A nanobody against a Phyllobacterium RNA ligase

The starting design was a 117-residue nanobody set against a helix and neighboring loop of the 2'-5' RNA ligase from Phyllobacterium. Structures and changes in binding were all predicted, and none was measured.

Target: MQGELNLGDNWQNRPKRPVLQERLFLGILLDSDMQGVVDACRTGMINDHRLTRKSLIGSSRFHISLHHLGDHKRLRSSVLFAAKRAGTAVSIPPFEITFRSAKSFEGGQPGRKPLVLIGEGEGLTRLHTILGACLMRNGLPGIRGTFTPHLTLLYSSKTVSEQPIEPIRFTVKDFVLIHSRLRLSEYRILQRWTLH

Starting design: EVQLVESGGGLVQPGGSLRLSCAASGGTLSDSTTGWFRQAPGKEREFVAAIRVSYDITAYADSVKGRFTISADNSKNTAYLQMNSLKPEDTAVYYCAKADGVGYGDWGQGTLVTVSS

Co-folded model of the target and the binder:
């Protein structure tokens, strides 16, 4: 019998309290072509700065976060309904964004700093602001401070100073409601909205 | 748990002003989003304005932008809706509501605003 048994640790590691493992957020996912472009950029930066490959964001999970709707013990239908109502109320046309620079964010946990691409585009700010108002209308967490649009490439103990990159441009045509279970490294798309 | 009491409604002529208040007890407004909604006779309840008190961030329905202002006074645990340049279509029962991040779950009983010549 091989498998799941580890008799040495089970009674010592029992859950103490409900853990908030169900993350809900609104964001923009990249299509497969753009995932490839961003991954090539990341590979170059890993090589140039001799970064670890142990904490990469999986390419299919490359995204720009718009609004975090919290970590939950379980996703209640009332929260999901409110989030879907908020997203459905958004009306803006597609827009272009550009990544022109990369940097480590300063506010990360020690030893685990996000290396990010910085996103630019008036449409990003518009979408974030409009969606934030729609969230507040539905009683969900909305705007929480300054919005710095970004795409996380990886986490590292090393700090990368802001540097230019070969510009990466793409058109944002939709945004999504994502369920992420924090232990499972996968995203489940709960709703997609096409901009028009 | 949280009780919300609206006040300040009444009869006013077009172009006039009113200030609505929403006093909270049994909980604080400063840790959440407070919203104002309204329901006209025969119509569905609609959103008017909201404030995220801790961040002083506001949102408004398009129909009231520039005329209505939402605010809060944490020391009095009270939110306000200043309504200026009132129109007959603003006639409704106005409801205060509190959200805890999972939707608006606490509601007041409403205060009637009538805008009529």
């Amino acid at each position: 019998m091989q498998g799941e048994l580890n008799l040495g640790d089970n009674w010592q590691n029992r859950p103490k309290r409900p853990v908030l493992q169900e993350r809900l957020f609104l964001g923009i996912l990249l299509d497969s072509d753009m995932q490839g472009v961003v991954d090539a950029c990341r590979t170059g930066m890993i090589n140039d700065h001799r970064l670890t490959r142990k904490s990469l964001i999986g390419s299919s999970r490359f995204h720009i976060s718009l609004h975090h709707l919290g970590d939950h013990k379980r996703l209640r239908s009332s929260v999901l309904f409110a989030a879907k109502r908020a997203g459905t109320a958004v009306s803006i046309p597609p827009f272009e964004i550009t990544f022109r620079s990369a940097k480590s964010f300063e506010g990360g946990q020690p030893g685990r700093k996000p290396l990010v691409l910085i996103g630019e585009g008036e449409g990003l700010t518009r979408l974030h602001t409009i969606l934030g108002a729609c969230l507040m209308r539905n009683g969900l967490p909305g705007i929480r401070g300054t919005f710095t649009p970004h795409l996380t490439l990886l986490y590292s103990s090393k700090t990368v100073s802001e540097q230019p990159i070969e510009p990466i441009r793409f058109t944002v045509k939709d945004f999504v409601l994502i369920h992420s279970r924090l232990r499972l490294s996968e995203y489940r798309i709960l709703q997609r909205w096409t901009l028009h | 748990e949280v009780q919300l009491v609206e006040s300040g409604g009444g009869l006013v002529q077009p172009g006039g002003s009113l200030r609505l208040s929403c006093a909270a007890s049994g909980g604080t407004l400063s840790d959440s989003t407070t919203g104002w909604f309204r329901q006209a006779p025969g119509k569905e309840r609609e959103f008017v304005a909201a404030i995220r008190v801790s961040y002083d961030i506001t949102a408004y329905a398009d129909s009231v932008k520039g005329r209505f202002t939402i605010s809060a006074d944490n020391s009095k645990n009270t939110a306000y809706l200043q309504m200026n340049s009132l129109k007959p279509e603003d006639t409704a029962v106005y409801y205060c509501a509190k959200a805890d991040g999972v939707g608006y779950g606490d509601w007041g009983q409403g205060t009637l605003v009538t805008v009529s010549s």

Numbering runs sequentially along each chain. The binder's CDR2 lay over target Ala133, Met136, Ile143 and Arg144, while CDR3 met the loop around target Gly139. Each candidate was compared with the baseline, the best design so far.

The first candidate changed CDR1's Thr33, which grazed target Met136, to Glu. The variant showed much poorer predicted binding and had no reliable pose. A charge may be hard to accommodate beside that greasy methionine.

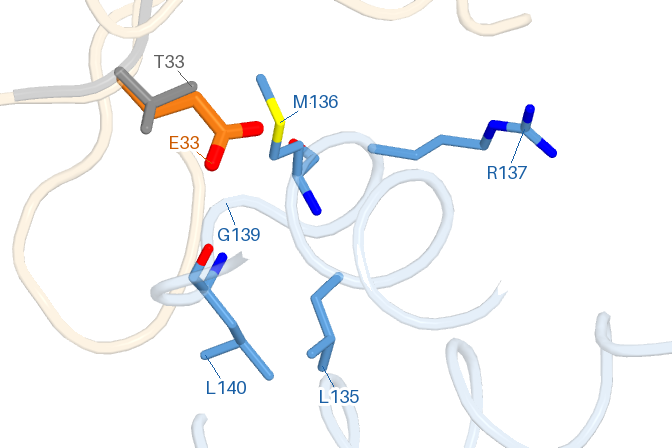
Thr33 to Glu near target Met136 and Leu140, with the old side chain gray, the new one orange and target residues blue. In every panel, a dashed line is a polar contact in that particular model; the text counts only contacts that most of the models share.

Next came Gly101 to Asn and Tyr104 to Gln in CDR3. The glycine had brushed target residues 139 to 141, while the tyrosine hydrogen-bonded to the target's Met136 backbone and rested on its Asn138 and Gly139. Honestly, the mutant looked like a big step backward in the model. No credible pose emerged, and either substitution could have been responsible.

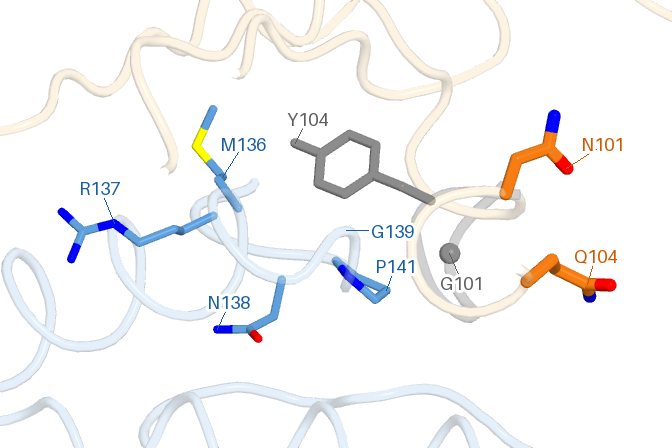
Tyr104 to Gln and Gly101 to Asn near target Met136, Gly139 and Pro141.

In CDR2, Arg52 to Tyr was paired with Tyr55 to Arg. Arg52 had sat near the like-charged target Arg144, and Tyr55 had leaned on that same residue. This variant was predicted to bind far worse. Its placement was uncertain, though the pair may simply have relocated the repulsion.

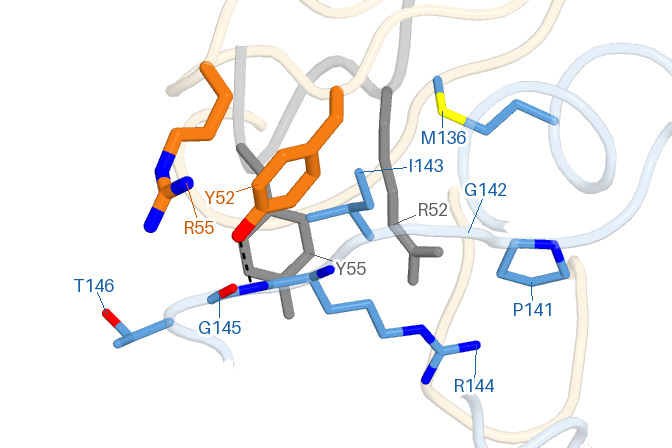
Arg52 to Tyr and Tyr55 to Arg near target Ile143 and Arg144.

Another candidate combined Arg52 to Asp, beside target Arg144, with Ala99 to Gly, where the binder touched target Gly139. It showed much poorer predicted binding. Opposite charges might seem a natural match, but there was no dependable pose to explain the result.

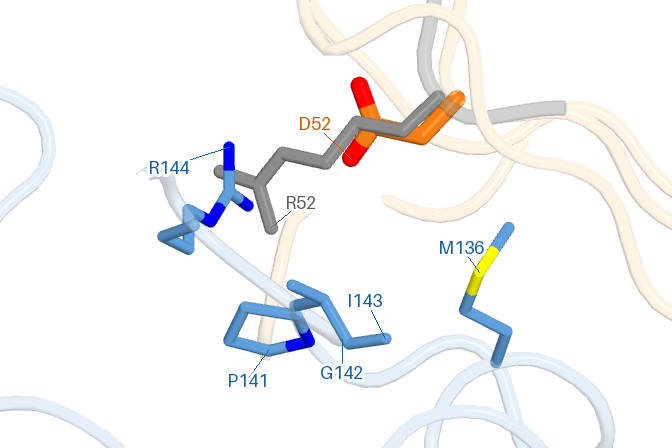
Arg52 to Asp near target Ile143 and Arg144.

Gly103 to Leu replaced a CDR3 residue whose backbone hydrogen-bonded to that of target Gly139. The mutant looked like a large improvement in the model and became the baseline. Leucine only skimmed target Arg76 and residues 139 to 141, but the binder shifted. Its Asp31 formed a salt bridge with target Arg144, Thr33 hydrogen-bonded to the target's Pro141 backbone, and Arg52 escaped the repulsion. The gain likely came from this reseating.

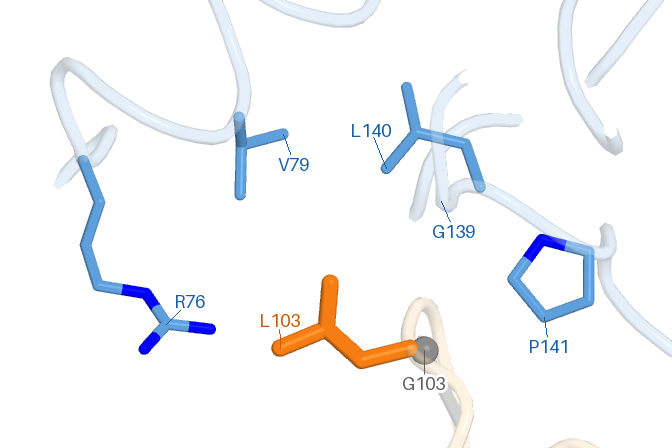
Gly103 to Leu near target Arg76, Gly139 and Pro141.

Arg52 to Tyr was then tried with Ala99 to Gly. Arg52 now hydrogen-bonded to the target's Ile143 backbone, and Ala99 rested on target Pro141. The variant was expected to bind the target worse. Tyr52 lay against Ile143 but bonded to target Gly145 instead, and Gly99 hardly reached Pro141. The binder's Tyr55 also left target His128 and Gly145, perhaps part of the cost.

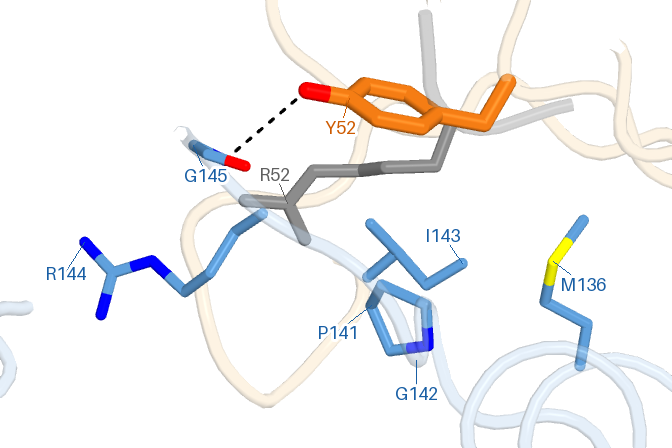
Arg52 to Tyr near target Ile143 and Gly145.

Leu103, in light contact with target Arg76 and the Gly139 loop, was changed to Tyr. The variant showed much poorer predicted binding. The tyrosine hydrogen-bonded to target His72, but the pose moved, separating binder Asp31 from target Arg144 and binder Tyr55 from target His128. The larger ring apparently won a local bond at the expense of the overall fit.

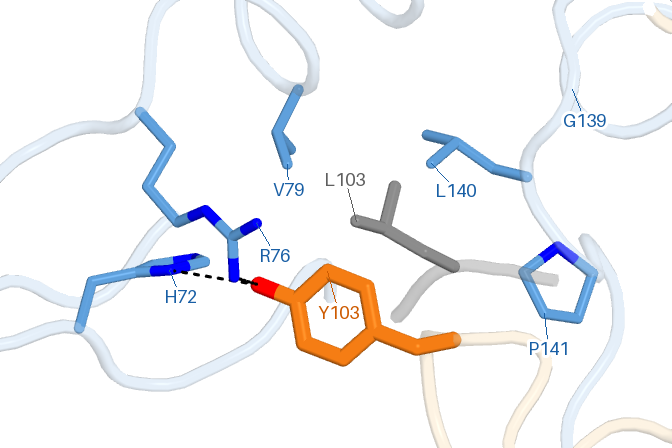
Leu103 to Tyr near target His72 and Arg76.

Ile57 to Val came with Leu103 to Arg. Ile57 had covered target Thr129, Gly132, Ala133 and Met136 along the helix, while Leu103 skimmed the loop. Honestly, the prediction looked like a major setback. Val57 kept only Met136, Arg103 grazed Pro141, and salt bridges to target Arg137 and Arg144 disappeared. Reduced helix coverage plausibly contributed, though the substitutions were not separated.

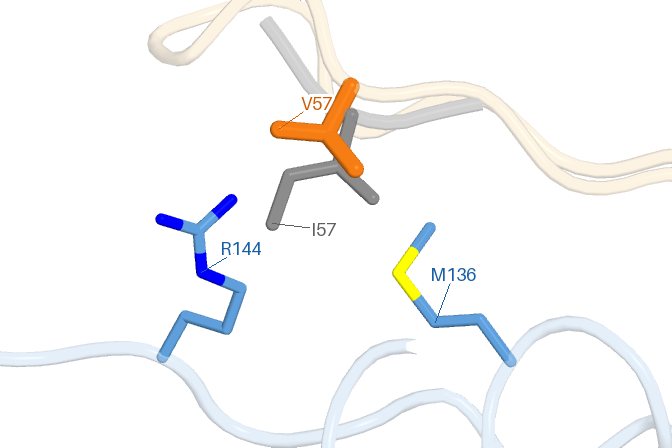
Ile57 to Val near target Met136 and Arg144.

Tyr104 to Glu replaced the side chain that bonded to the target's Met136 backbone and lay on its Gly139 and Pro141. This variant was predicted to bind far worse, and it found no convincing pose. Glutamate likely could not reproduce the ring's flat packing and hydroxyl bond.

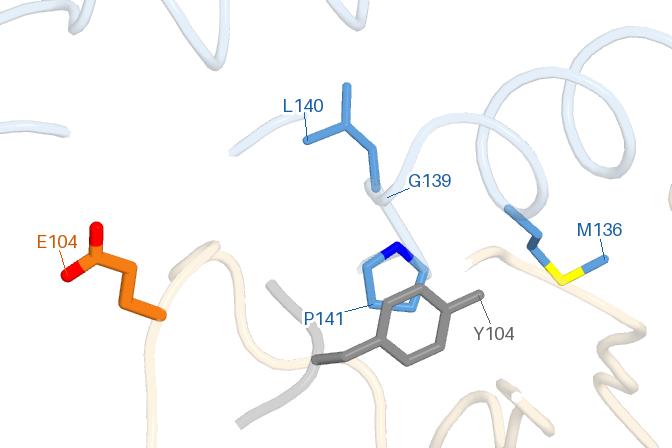
Tyr104 to Glu near target Met136, Gly139 and Pro141.

The following candidate joined Ile51 to Thr with Ala59 to Gly in CDR2. Ile51 had only brushed target Met136, whereas Ala59 nestled against target Ala133, Met136 and Arg137. The variant showed poorer predicted binding. Thr51 remained marginal, Gly59 made little contact, and the binder shifted. Losing alanine's methyl group may have loosened the fit against the helix, though Thr51 could share the blame.

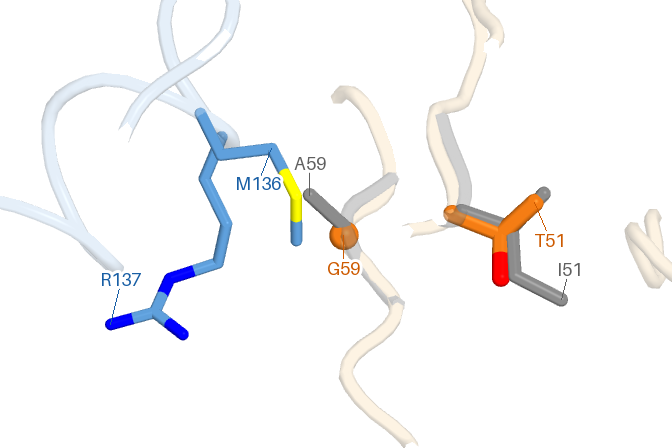
Ala59 to Gly and Ile51 to Thr near target Met136 and Arg137.

Arg52 to Tyr was also tested alone, replacing the residue bonded to the target's Ile143 backbone. The mutant looked like a step backward in the model. The ring settled on target Arg144, the pose moved, and binder Thr33 and Ala50 came off target Met136. Tyrosine seemed a poor substitute for that hydrogen bond.

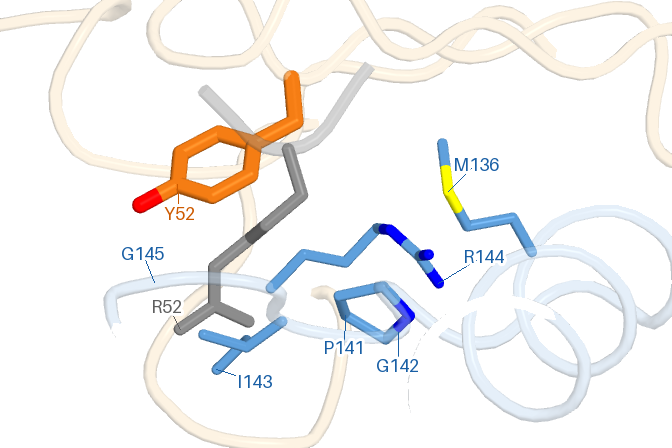
Arg52 to Tyr near target Ile143 and Arg144.

Arg52 to Asn was combined with Ala99 to Gly, altering the contacts with the target's Ile143 backbone and Pro141. The variant was predicted to bind the target better, and both substitutions entered the baseline. Asn52 kept the Ile143 bond, Gly99 only grazed Pro141, and binder Ser54 gained contact with target Arg144, although Asp31 lost its salt bridge. Asparagine may supply the bond without a positive charge near Arg144. It outperformed tyrosine alongside the same Gly99, but the glycine's own contribution remained unknown.

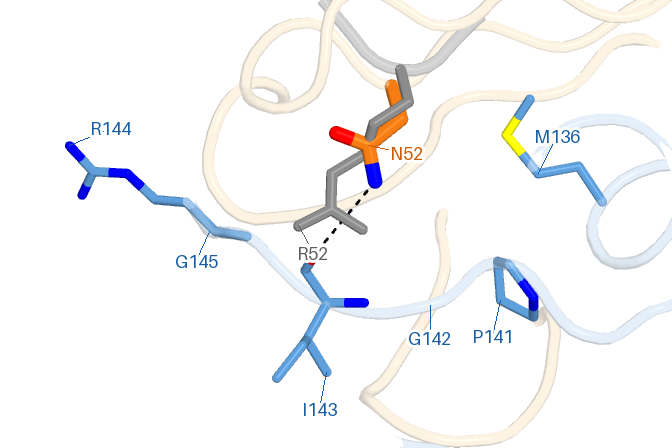
Arg52 to Asn near target Ile143 and Arg144.

Ile57 to Thr altered the side chain spanning the target helix from Thr129 to Met136. The variant showed much poorer predicted binding. Like valine, threonine reached only Met136, and binder Asn52 and Ser54 lost their hydrogen bonds to the target loop. Isoleucine's longer hydrophobic reach probably steadied CDR2.

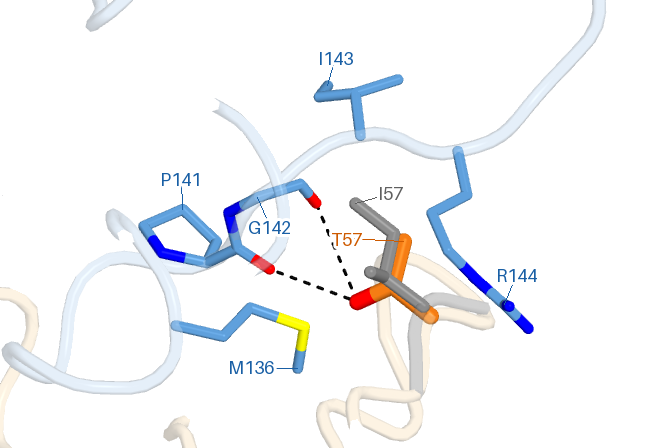
Ile57 to Thr near target Met136 and Ile143.

Ser54 to Val was paired with Tyr104 to Gln. Ser54 had touched target Arg144 and bonded to the target's Gly145 backbone, while Tyr104 still held target Met136, Gly139 and Pro141. Honestly, the modelled mutant looked far weaker. It lacked a trustworthy pose, as had every candidate without Tyr104, so valine's effect could not be judged.

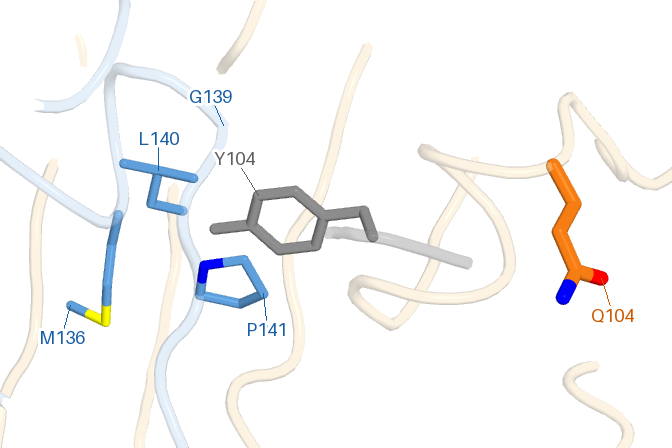
Tyr104 to Gln near target Met136, Gly139 and Pro141.

Thr33 to Leu came with Val102 to Thr. Thr33 had touched target Met136 and Pro141 and bonded to the latter's backbone, while Val102 rested on target His72. The variant was expected to bind far worse. In a shifted pose, Leu33 met target Met136 and Gly139, Thr102 made only glancing contacts, and binder Asn52 lost its bond. Removing Thr33's hydroxyl may have mattered, but neither substitution was isolated.

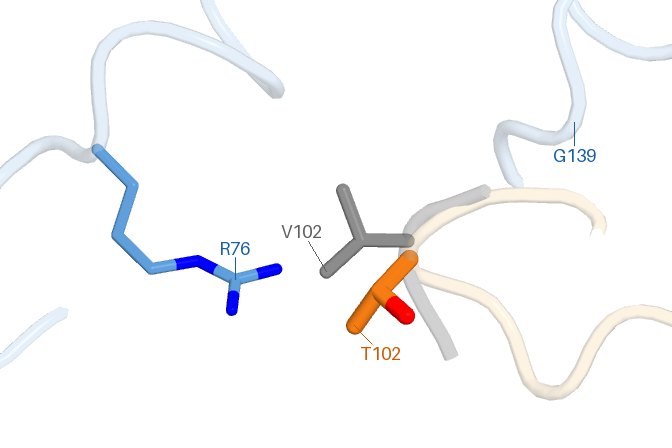
Val102 to Thr near target Arg76 and Gly139.

The best design carried Arg52 to Asn, Ala99 to Gly and Gly103 to Leu. It had a confidently modelled interface and was predicted to bind far better than the start.

Final design: EVQLVESGGGLVQPGGSLRLSCAASGGTLSDSTTGWFRQAPGKEREFVAAINVSYDITAYADSVKGRFTISADNSKNTAYLQMNSLKPEDTAVYYCAKGDGVLYGDWGQGTLVTVSS

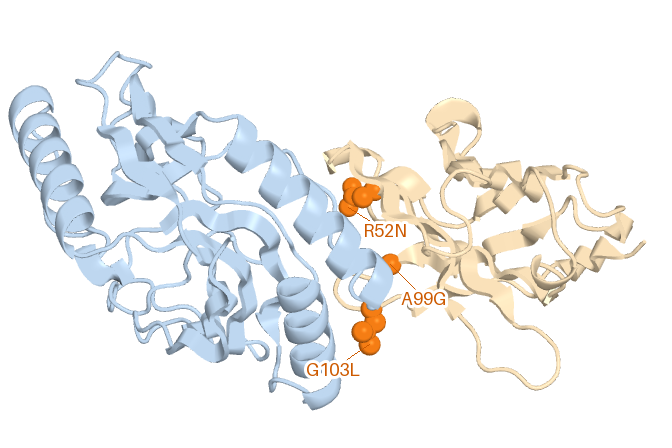
The final complex, with the target pale blue, the binder pale orange and side chains that differ from the start as orange spheres.

For this target, the predictions favored hydrophobic cover on the helix around Met136, supplied by the binder's Ile57, Ala59, Ala50 and Phe47. Along the target loop from Pro141 to Gly145, they favored small, neutral hydrogen-bonding side chains, namely binder Thr33, Asn52 and Ser54, with Tyr55 packed alongside. In CDR3 they favored tyrosine at 104, bonded to the target's Met136 backbone, and leucine at 103, which seemed to set the pose. They argued against glutamate at binder positions 33 or 104, tyrosine at 52 or 103, and shorter side chains at 57.